Substitutions in a minibinder against a bacterial universal stress protein

The starting design was a 65-residue minibinder that lay with its strands along exposed strands of a bacterial universal stress protein, and with its helix resting alongside. Every structure and outcome here came from computation, and none from an experiment.

The target: MSRFKKILATTDLSPESFSAVSFAGHLAREQGGKLSVLHVPHSTSLVYTDFAPPIDMINIDAAIEKAARERLEKWVKRHLHELKDVEVIVRPGITHETICEVASEIDADLIVMATHGRKGLGHLVLGSVTERVLRDAPCPVLVIKPPKPVVESSPA

The starting design: HPPDEYEVEVLSERWVERNGKRLRVRRVRVSGRRPVNIEIEYGNVSVYIPDIPALVERHIDLLAQ

Predicted complex (target, then binder):
């Protein structure tokens, strides 16, 4: 019954994705499960300046990961303080591949992610990362849509 | 049409009431020949799972909690 013991939430550090992480935190608390939060930073892309020293190039990716990890850990501490053992994972790579790899590595029961897709009246539009995760994920995928800015639509 | 976006085709739709909540359950296909998935929606939350009845019921219960 209680089948969501290992929940993986993903974030690109946007407000929409933090809404997804918050929802995953609620699920983990309700299910008595463990939450892992994954951020996949951009692949390393070095921008040379003519006189910037390349001496610390091996440290650039580490600095980016460290800053992202610190930002995400701070957010988790502030907003998910009721959960004790939230794992923060920052791993560079191709986004959808990395999400699916981490999900398999931790034996996740559920992936939670946000989408930025457009909303049509009868047509749903998924972003390419979401679609690729749906294709390859080792477990179900829960998608949080942006909060509705509208007044409440009544049924019928 | 070289999309970064994929259209979701709705094949069928029904509503389920569970624990006082009204959830939308759709059979959907994403972009052409993909297997059919079940989308279960409540509010701004959707879950996508294979079309396997036991999984569908389990995830309806999850969202209705």
């Amino acid at each position: 019954m209680s089948r969501f013991k290992k929940i993986l939430a993903t974030t690109d550090l946007s407000p929409e994705s933090f809404s997804a992480v918050s929802f995953a935190g609620h699920l983990a608390r309700e299910q008595g499960g463990k939450l892992s939060v994954l951020h996949v930073p951009h692949s390393t892309s070095l921008v040379y300046t003519d006189f910037a020293p390349p001496i610390d190039m091996i440290n650039i990716d580490a600095a980016i990961e460290k800053a992202a990890r610190e930002r995400l850990e701070k957010w988790v501490k502030r907003h998910l303080h009721e959960l004790k053992d939230v794992e923060v994972i920052v791993r560079p790579g191709i986004t959808h591949e990395t999400i699916c790899e981490v999900a398999s590595e931790i034996d996740a029961d559920l992936i939670v992610m946000a989408t930025h897709g457009r909303k049509g009246l009868g047509h749903l539009v998924l972003g390419s990362v979401t679609e690729r995760v749906l294709r390859d994920a080792p477990c179900p995928v829960l998608v949080i849509k942006p909060p509705k800015p509208v007044v409440e639509s009544s049924p019928a | 049409h070289p999309p970064d976006e994929y259209e979701v085709e709705v094949l069928s739709e029904r509503w389920v009431e569970r624990n006082g909540k009204r959830l939308r359950v759709r059979r959907v296909r994403v972009s052409g020949r993909r297997p059919v998935n079940i989308e279960i929606e409540y509010g701004n939350v959707s879950v996508y799972i294979p079309d396997i009845p036991a999984l569908v019921e389990r995830h309806i219960d999850l969202l209705a909690q």

At one edge, the binder's Tyr6 and Val8 paired backbone to backbone with the target's Leu126 and Leu124. At the other, binder residues Asn44 to Ile49 ran along the target from Lys145 back to Pro140, while the binder's Glu39 and Glu41 formed salt bridges with that lysine. From the binder's helix, His59 and Leu62 leaned against the target's Phe4.

The first variant was N44H, and what it did, basically, was sharply reduce predicted binding. In its loop, the binder's Asn44 had hydrogen-bonded to the backbone of the target's Lys145. With histidine, the binder could not be placed reliably, perhaps because a ring could not reproduce the small amide's bonding geometry.

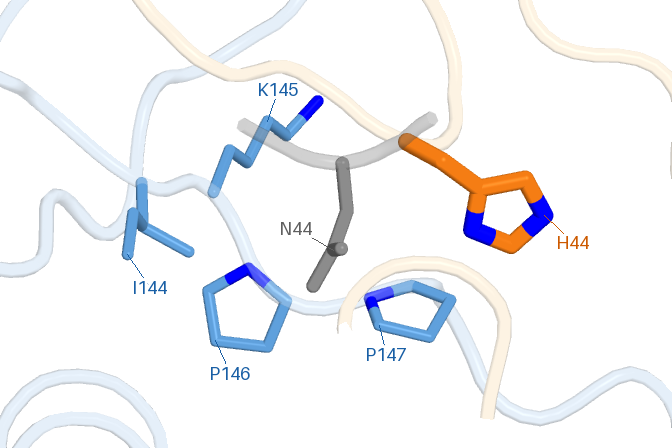
N44H is shown near the target's Ile144, Lys145 and Pro146, with the old side chain gray, the new one orange and target residues blue. Throughout, dashed lines are the polar contacts of just the one model drawn; the text goes by what most predictions agree on, which may be fewer bonds.

Following N44G+P53G+H59L, modelled binding was greatly reduced, and no dependable pose emerged. The binder gave up the Asn44 amide, the His59 ring against the target's Phe4 and Pro140, and a helix proline with no lasting target contact. The glycines may also have loosened the fold, but the effects could not be separated.

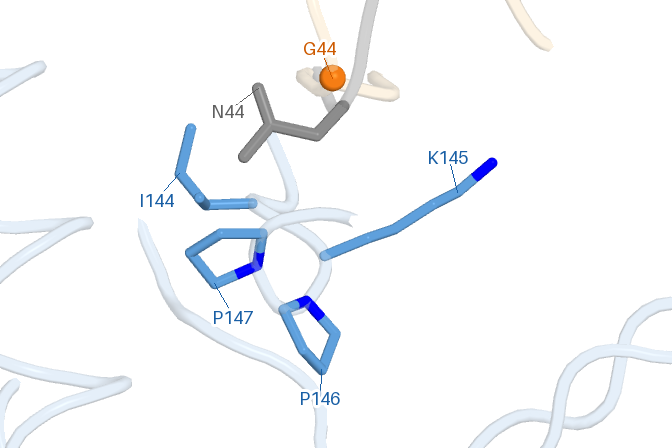
N44G is laid onto the earlier pose, near the target's Ile144, Lys145 and Pro146.

The E5D+E7K+L63Y substitutions greatly reduced predicted affinity. The binder's Glu5 had rested against the target's Val125, while its Glu7 and Leu63 only grazed the target's Leu124 and Leu142, respectively. A shorter acid, a reversed charge and a bulkier helix residue together left the placement uncertain, with no identifiable culprit.

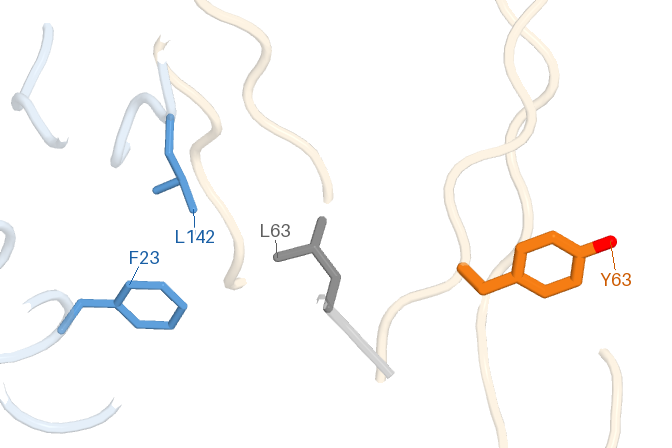
L63Y is laid onto the earlier pose, beside the target's Phe23 and Leu142.

What Y6R+R26K+V30W did was reduce expected binding. The binder's Arg6 kept the backbone pairing but no longer touched the target's Ser128, and its Lys26 sat near the target's Lys145, positive against positive. These changes may have outweighed the added reach of the binder's Trp30 to the target's Leu134.

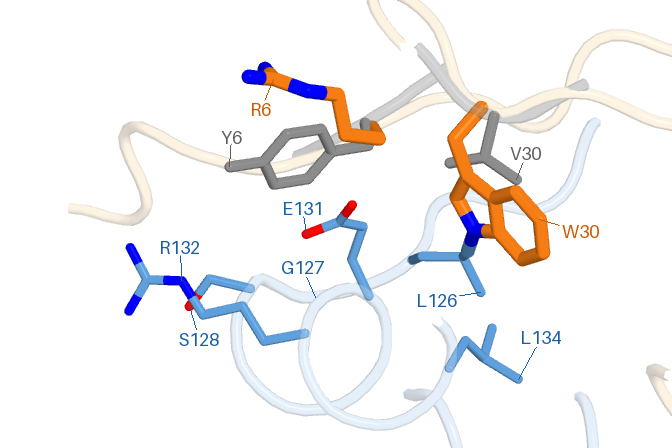
Y6R and V30W are shown with the target's Leu126, Ser128, Glu131 and Leu134.

Following E5I, computed binding fell steeply. Isoleucine in the binder's first strand still touched the target's Val125, but the pose shifted and the binder's Val8 lost its backbone bond to the target's Leu124. Offering a hydrophobic neighbour a hydrophobic partner apparently did not make up for the disturbed pairing.

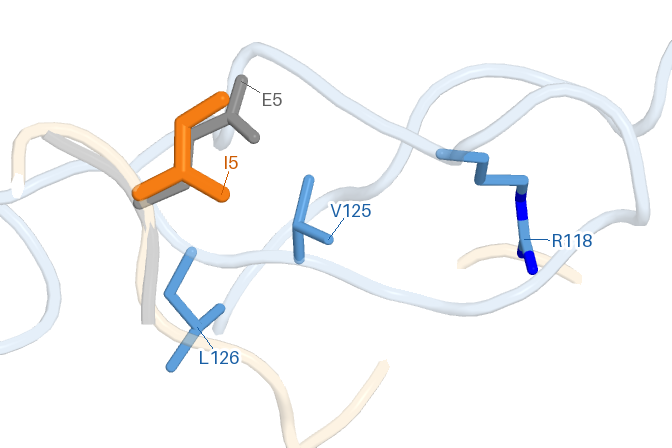
E5I is shown with the target's Arg118, Val125 and Leu126.

The D4P+S31G+H59Y substitutions enhanced predicted affinity, and this variant became the running best. The binder's Tyr59 lay against the target's Phe4 and Pro140, as histidine had, and its Gly31 brushed the target's Glu131. Yet proline gave up position 4's backbone bond to the target's Ser128, and the binder's Tyr6 and Val8 lost their pairing too. The contacts did not explain the gain, and no single substitution could claim it.

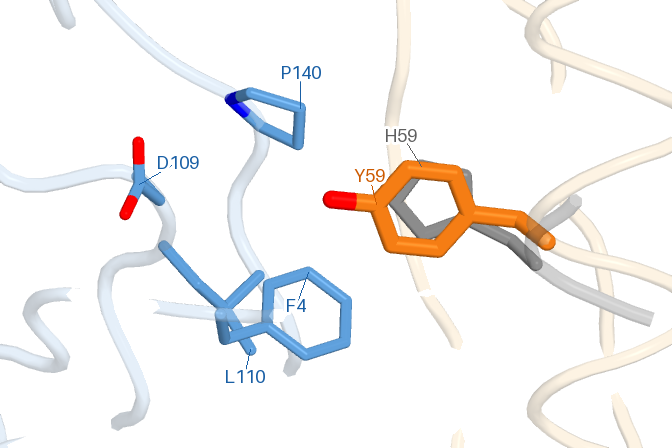
H59Y is shown with the target's Phe4, Leu110 and Pro140.

On that new background, what N44G did was drastically weaken modelled binding, leaving no trustworthy pose. This time glycine stood alone in replacing the asparagine bonded to the target's Lys145 backbone. Since histidine had also fared badly, the loop probably depended on asparagine's particular shape and hydrogen bonding.

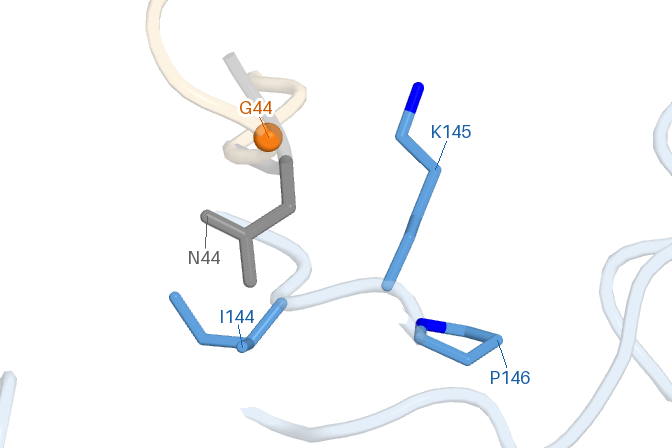
N44G is overlaid on the earlier pose, with the target's Ile144, Lys145 and Pro146.

Following P35L, predicted binding was greatly enhanced, and the substitution joined the running best. Proline in the binder's fourth strand had made no lasting contact, whereas leucine reached Leu134 on a target helix. The pose shifted: the binder's Tyr6 regained its backbone pairing and its Glu7 hydrogen-bonded to the target's His123, though its Glu41 lost the salt bridge. Leucine plausibly helped both by covering hydrophobic surface and by suiting a strand better than proline.

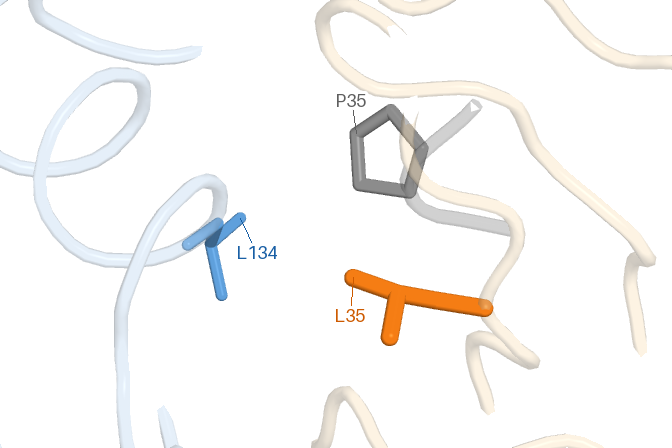
P35L is shown beside the target's Leu134, with the old binder laid onto the new pose.

The R33E substitution reduced expected affinity. Arg33, also in the binder's fourth strand, had hydrogen-bonded to the target's backbone at Leu134 and Ala137. Glutamate stayed against the target's Arg135, a seemingly attractive charge match, but its side chain could not donate those bonds. The contact made by the binder's Leu35 disappeared as well.

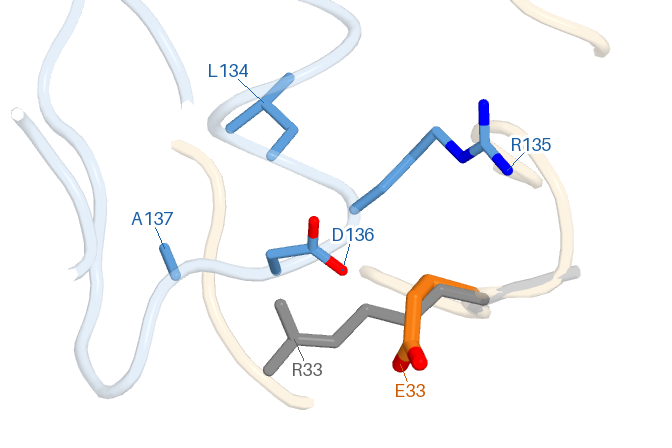
R33E is shown with the target's Leu134, Arg135 and Ala137.

What E5Q+R33K+Y59R did was cut predicted binding severely. The binder's Gln5 lacked the salt bridge that glutamate by now made with the target's Arg118. Lysine at 33 bonded to the target's Leu134 but not Ala137, and arginine at 59 touched the target's Phe4 but not Pro140. Any of these losses could have contributed.

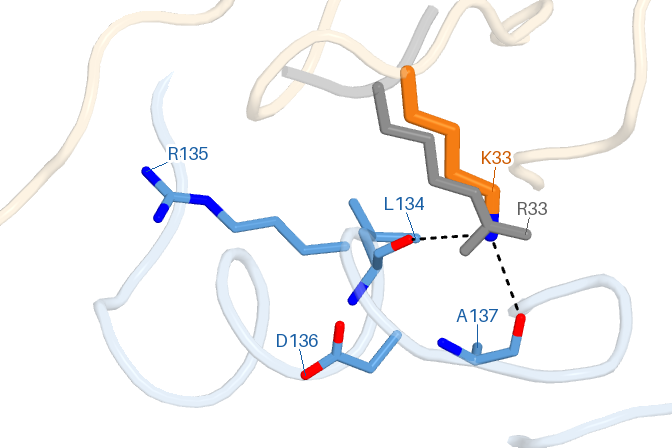
R33K is shown with the target's Leu134, Arg135 and Ala137.

Following E7L+V8L+V28W, modelled binding was much reduced. The binder's Trp28 reached the target's Leu126, but its Leu7 could not hydrogen-bond to the target's His123, and backbone pairing vanished at binder positions 6 and 8. The added hydrophobic bulk seemed to have pushed this edge out of alignment.

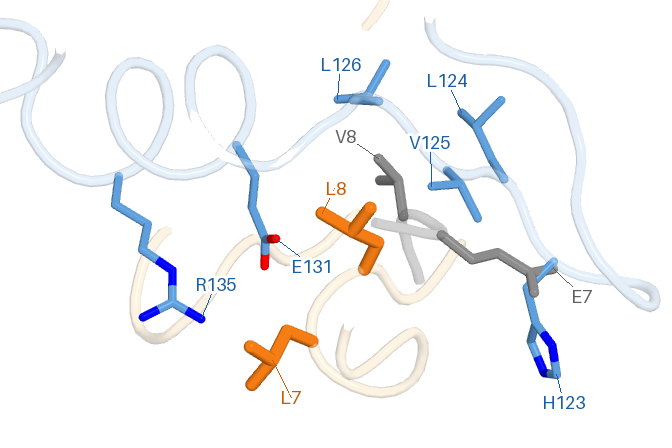
V8L and E7L are shown with the target's His123, Leu124, Leu126 and Glu131.

The Y59F substitution was roughly neutral for predicted affinity, so the running best kept tyrosine. Phenylalanine preserved the contacts with the target's Phe4 and Pro140 and also met its Leu110. The hydroxyl therefore looked dispensable, with the ring probably doing the work.

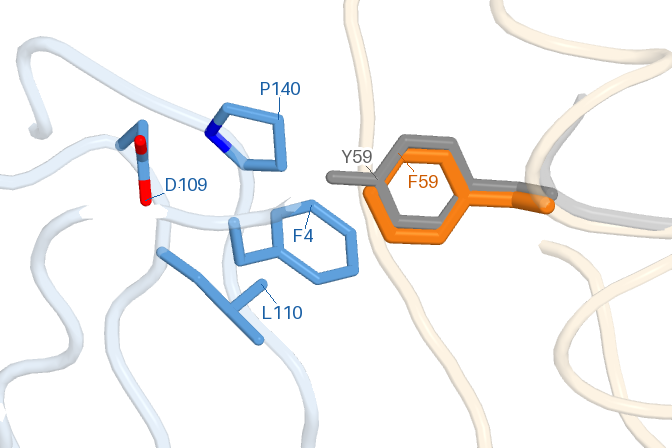
Y59F is shown with the target's Phe4, Leu110 and Pro140.

What Y6I did, basically, was leave computed binding about as it was, and it was not carried forward. Isoleucine kept the backbone bond to the target's Leu126, still touched its Glu131 and added its Ser128. A bulky, strand-friendly side chain apparently sufficed here, aromatic or not.

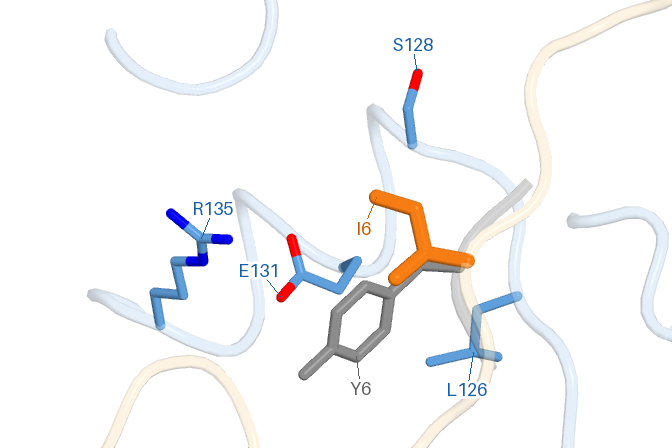
Y6I is shown with the target's Leu126, Ser128 and Glu131.

Following Y48D, predicted binding dropped sharply. Tyr48, in the binder's fifth strand, had spanned the target's Leu126, Leu134 and Val143. Aspartate kept the backbone bond to the target's Val141 but reached only Leu134 of that group. A short, charged side chain likely covered this oily patch poorly and paid a price for shedding water.

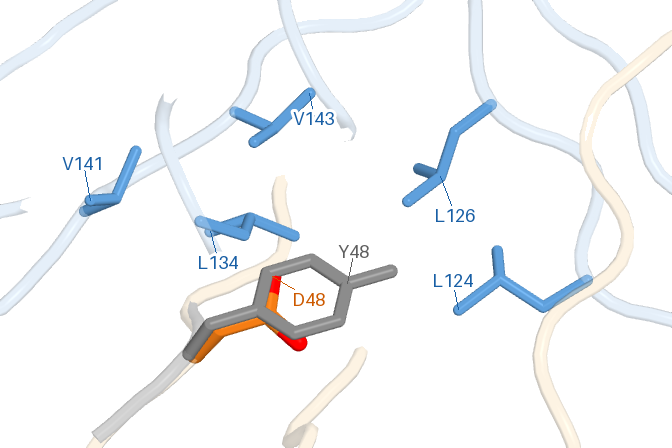
Y48D is shown with the target's Leu126, Leu134, Val141 and Val143.

The R33Y substitution greatly reduced modelled affinity, and the binder's position became uncertain. Tyrosine presumably could not imitate arginine, whose flexible chain and branched tip had delivered hydrogen bonds to the backbone at the end of the target's helix.

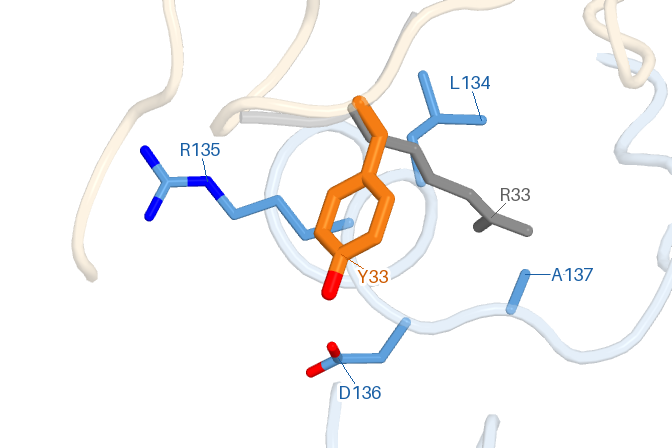
R33Y is laid onto the earlier pose, near the target's Leu134, Arg135 and Ala137.

What Y48L did was lower expected binding steeply, leaving no reliable complex to inspect. Taken with the aspartate result, this suggested that hydrophobicity alone was insufficient at binder position 48, and that tyrosine's breadth mattered for bridging the target's Leu126, Leu134 and Val143.

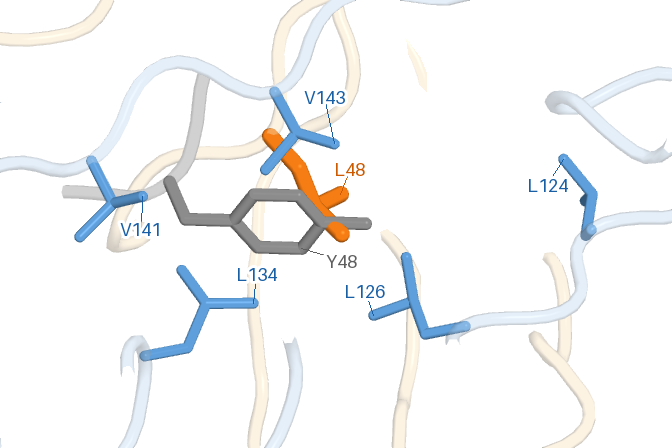
Y48L is shown with the target's Leu126, Leu134, Val141 and Val143.

Following E39L+R58K+Y59R, predicted binding was far weaker and the docking was unresolved. The binder lost the acid that had paired with the target's Lys145 and the ring that had lain against the target's Phe4 and Pro140. Its Arg58 had only skimmed the target's Arg3, making that change a less likely cause, though none was isolated.

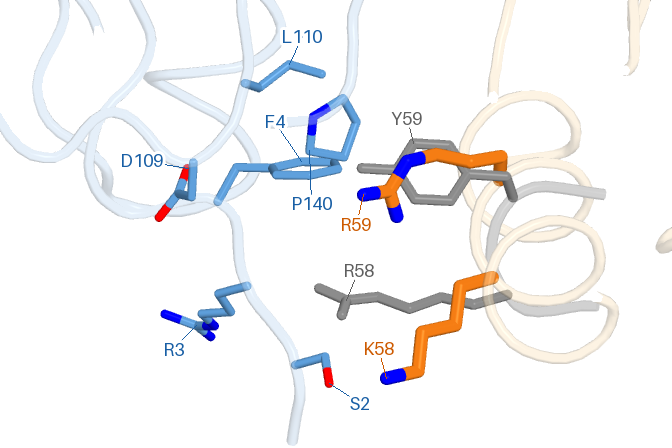
Y59R and R58K are shown with the target's Arg3, Phe4 and Pro140.

The R33V substitution strongly reduced computed affinity. Valine still touched the target's Arg135 but offered no side-chain hydrogen bonds, and the binder's Arg26 and Asn37 came away from the target's Leu124. As with glutamate, simply touching the helix did not seem to be enough.

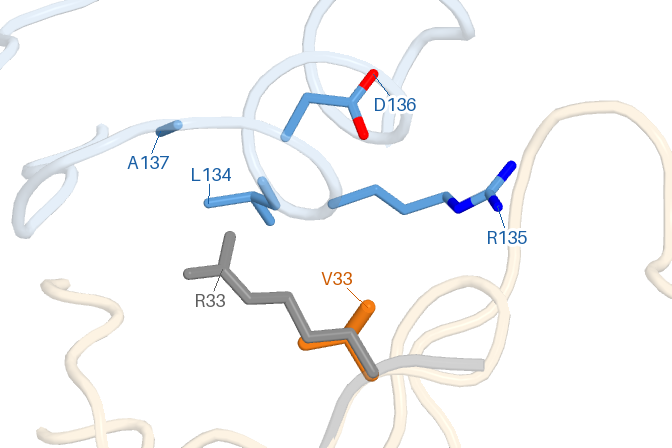
R33V is shown with the target's Leu134, Arg135 and Ala137.

What G31Q did was greatly reduce predicted binding. Glycine in this binder loop had only brushed the target, and glutamine found no steady partner. Nearby, however, the binder's Arg33 lost its hydrogen bonds and its Val30 left the target's Leu134. Glycine may have permitted a turn that positioned those neighbours.

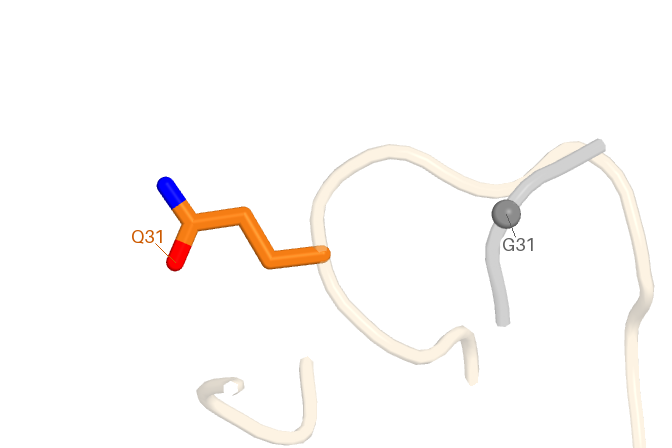
G31Q is shown with the old binder laid onto the new pose and no target residue close enough to draw.

The best design overall thus carried D4P+S31G+P35L+H59Y. It had a confidently modelled interface and was predicted to bind far better than the start.

Its sequence: HPPPEYEVEVLSERWVERNGKRLRVRRVRVGGRRLVNIEIEYGNVSVYIPDIPALVERYIDLLAQ

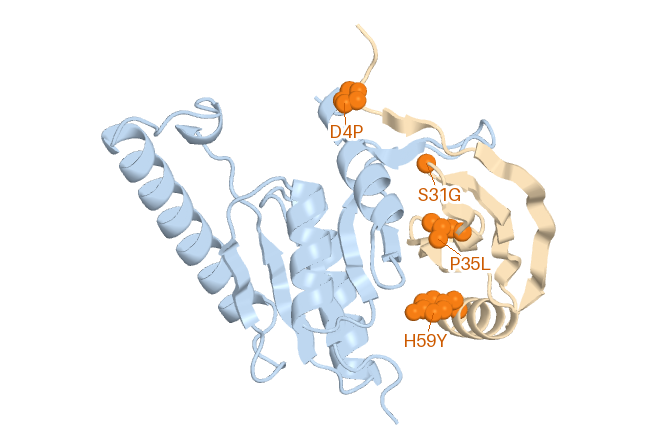
The whole final complex is shown with the target pale blue, the binder pale orange and side chains that differ from the start as orange spheres.

For this target, the predictions favored a binder that paired its backbone with the target's Leu124 to Leu126 and Val141 to Lys145, and covered the hydrophobic surface between them. On the binder, that meant a broad tyrosine at 48 and a leucine at 35, both meeting the target's Leu134. Valines at 45 and 47 and isoleucine at 49 lined the interface too, though they were never varied. At binder position 59, either tyrosine or phenylalanine suited the target's Phe4 and Pro140, and position 6 accepted tyrosine or isoleucine.

The favored polar residues were more specific: binder Arg33, with glycine at 31, for the backbone at the end of the target's helix, and binder Asn44 for the backbone of the target's Lys145. Binder glutamates at 5, 7 and 39 met the target's Arg118, His123 and Lys145, respectively, although 7 and 39 were only changed alongside other positions. The predictions argued against shrinking or charging position 48, replacing Arg33, Asn44 or Gly31, and adding hydrophobic bulk that disturbed the first strand's pairing.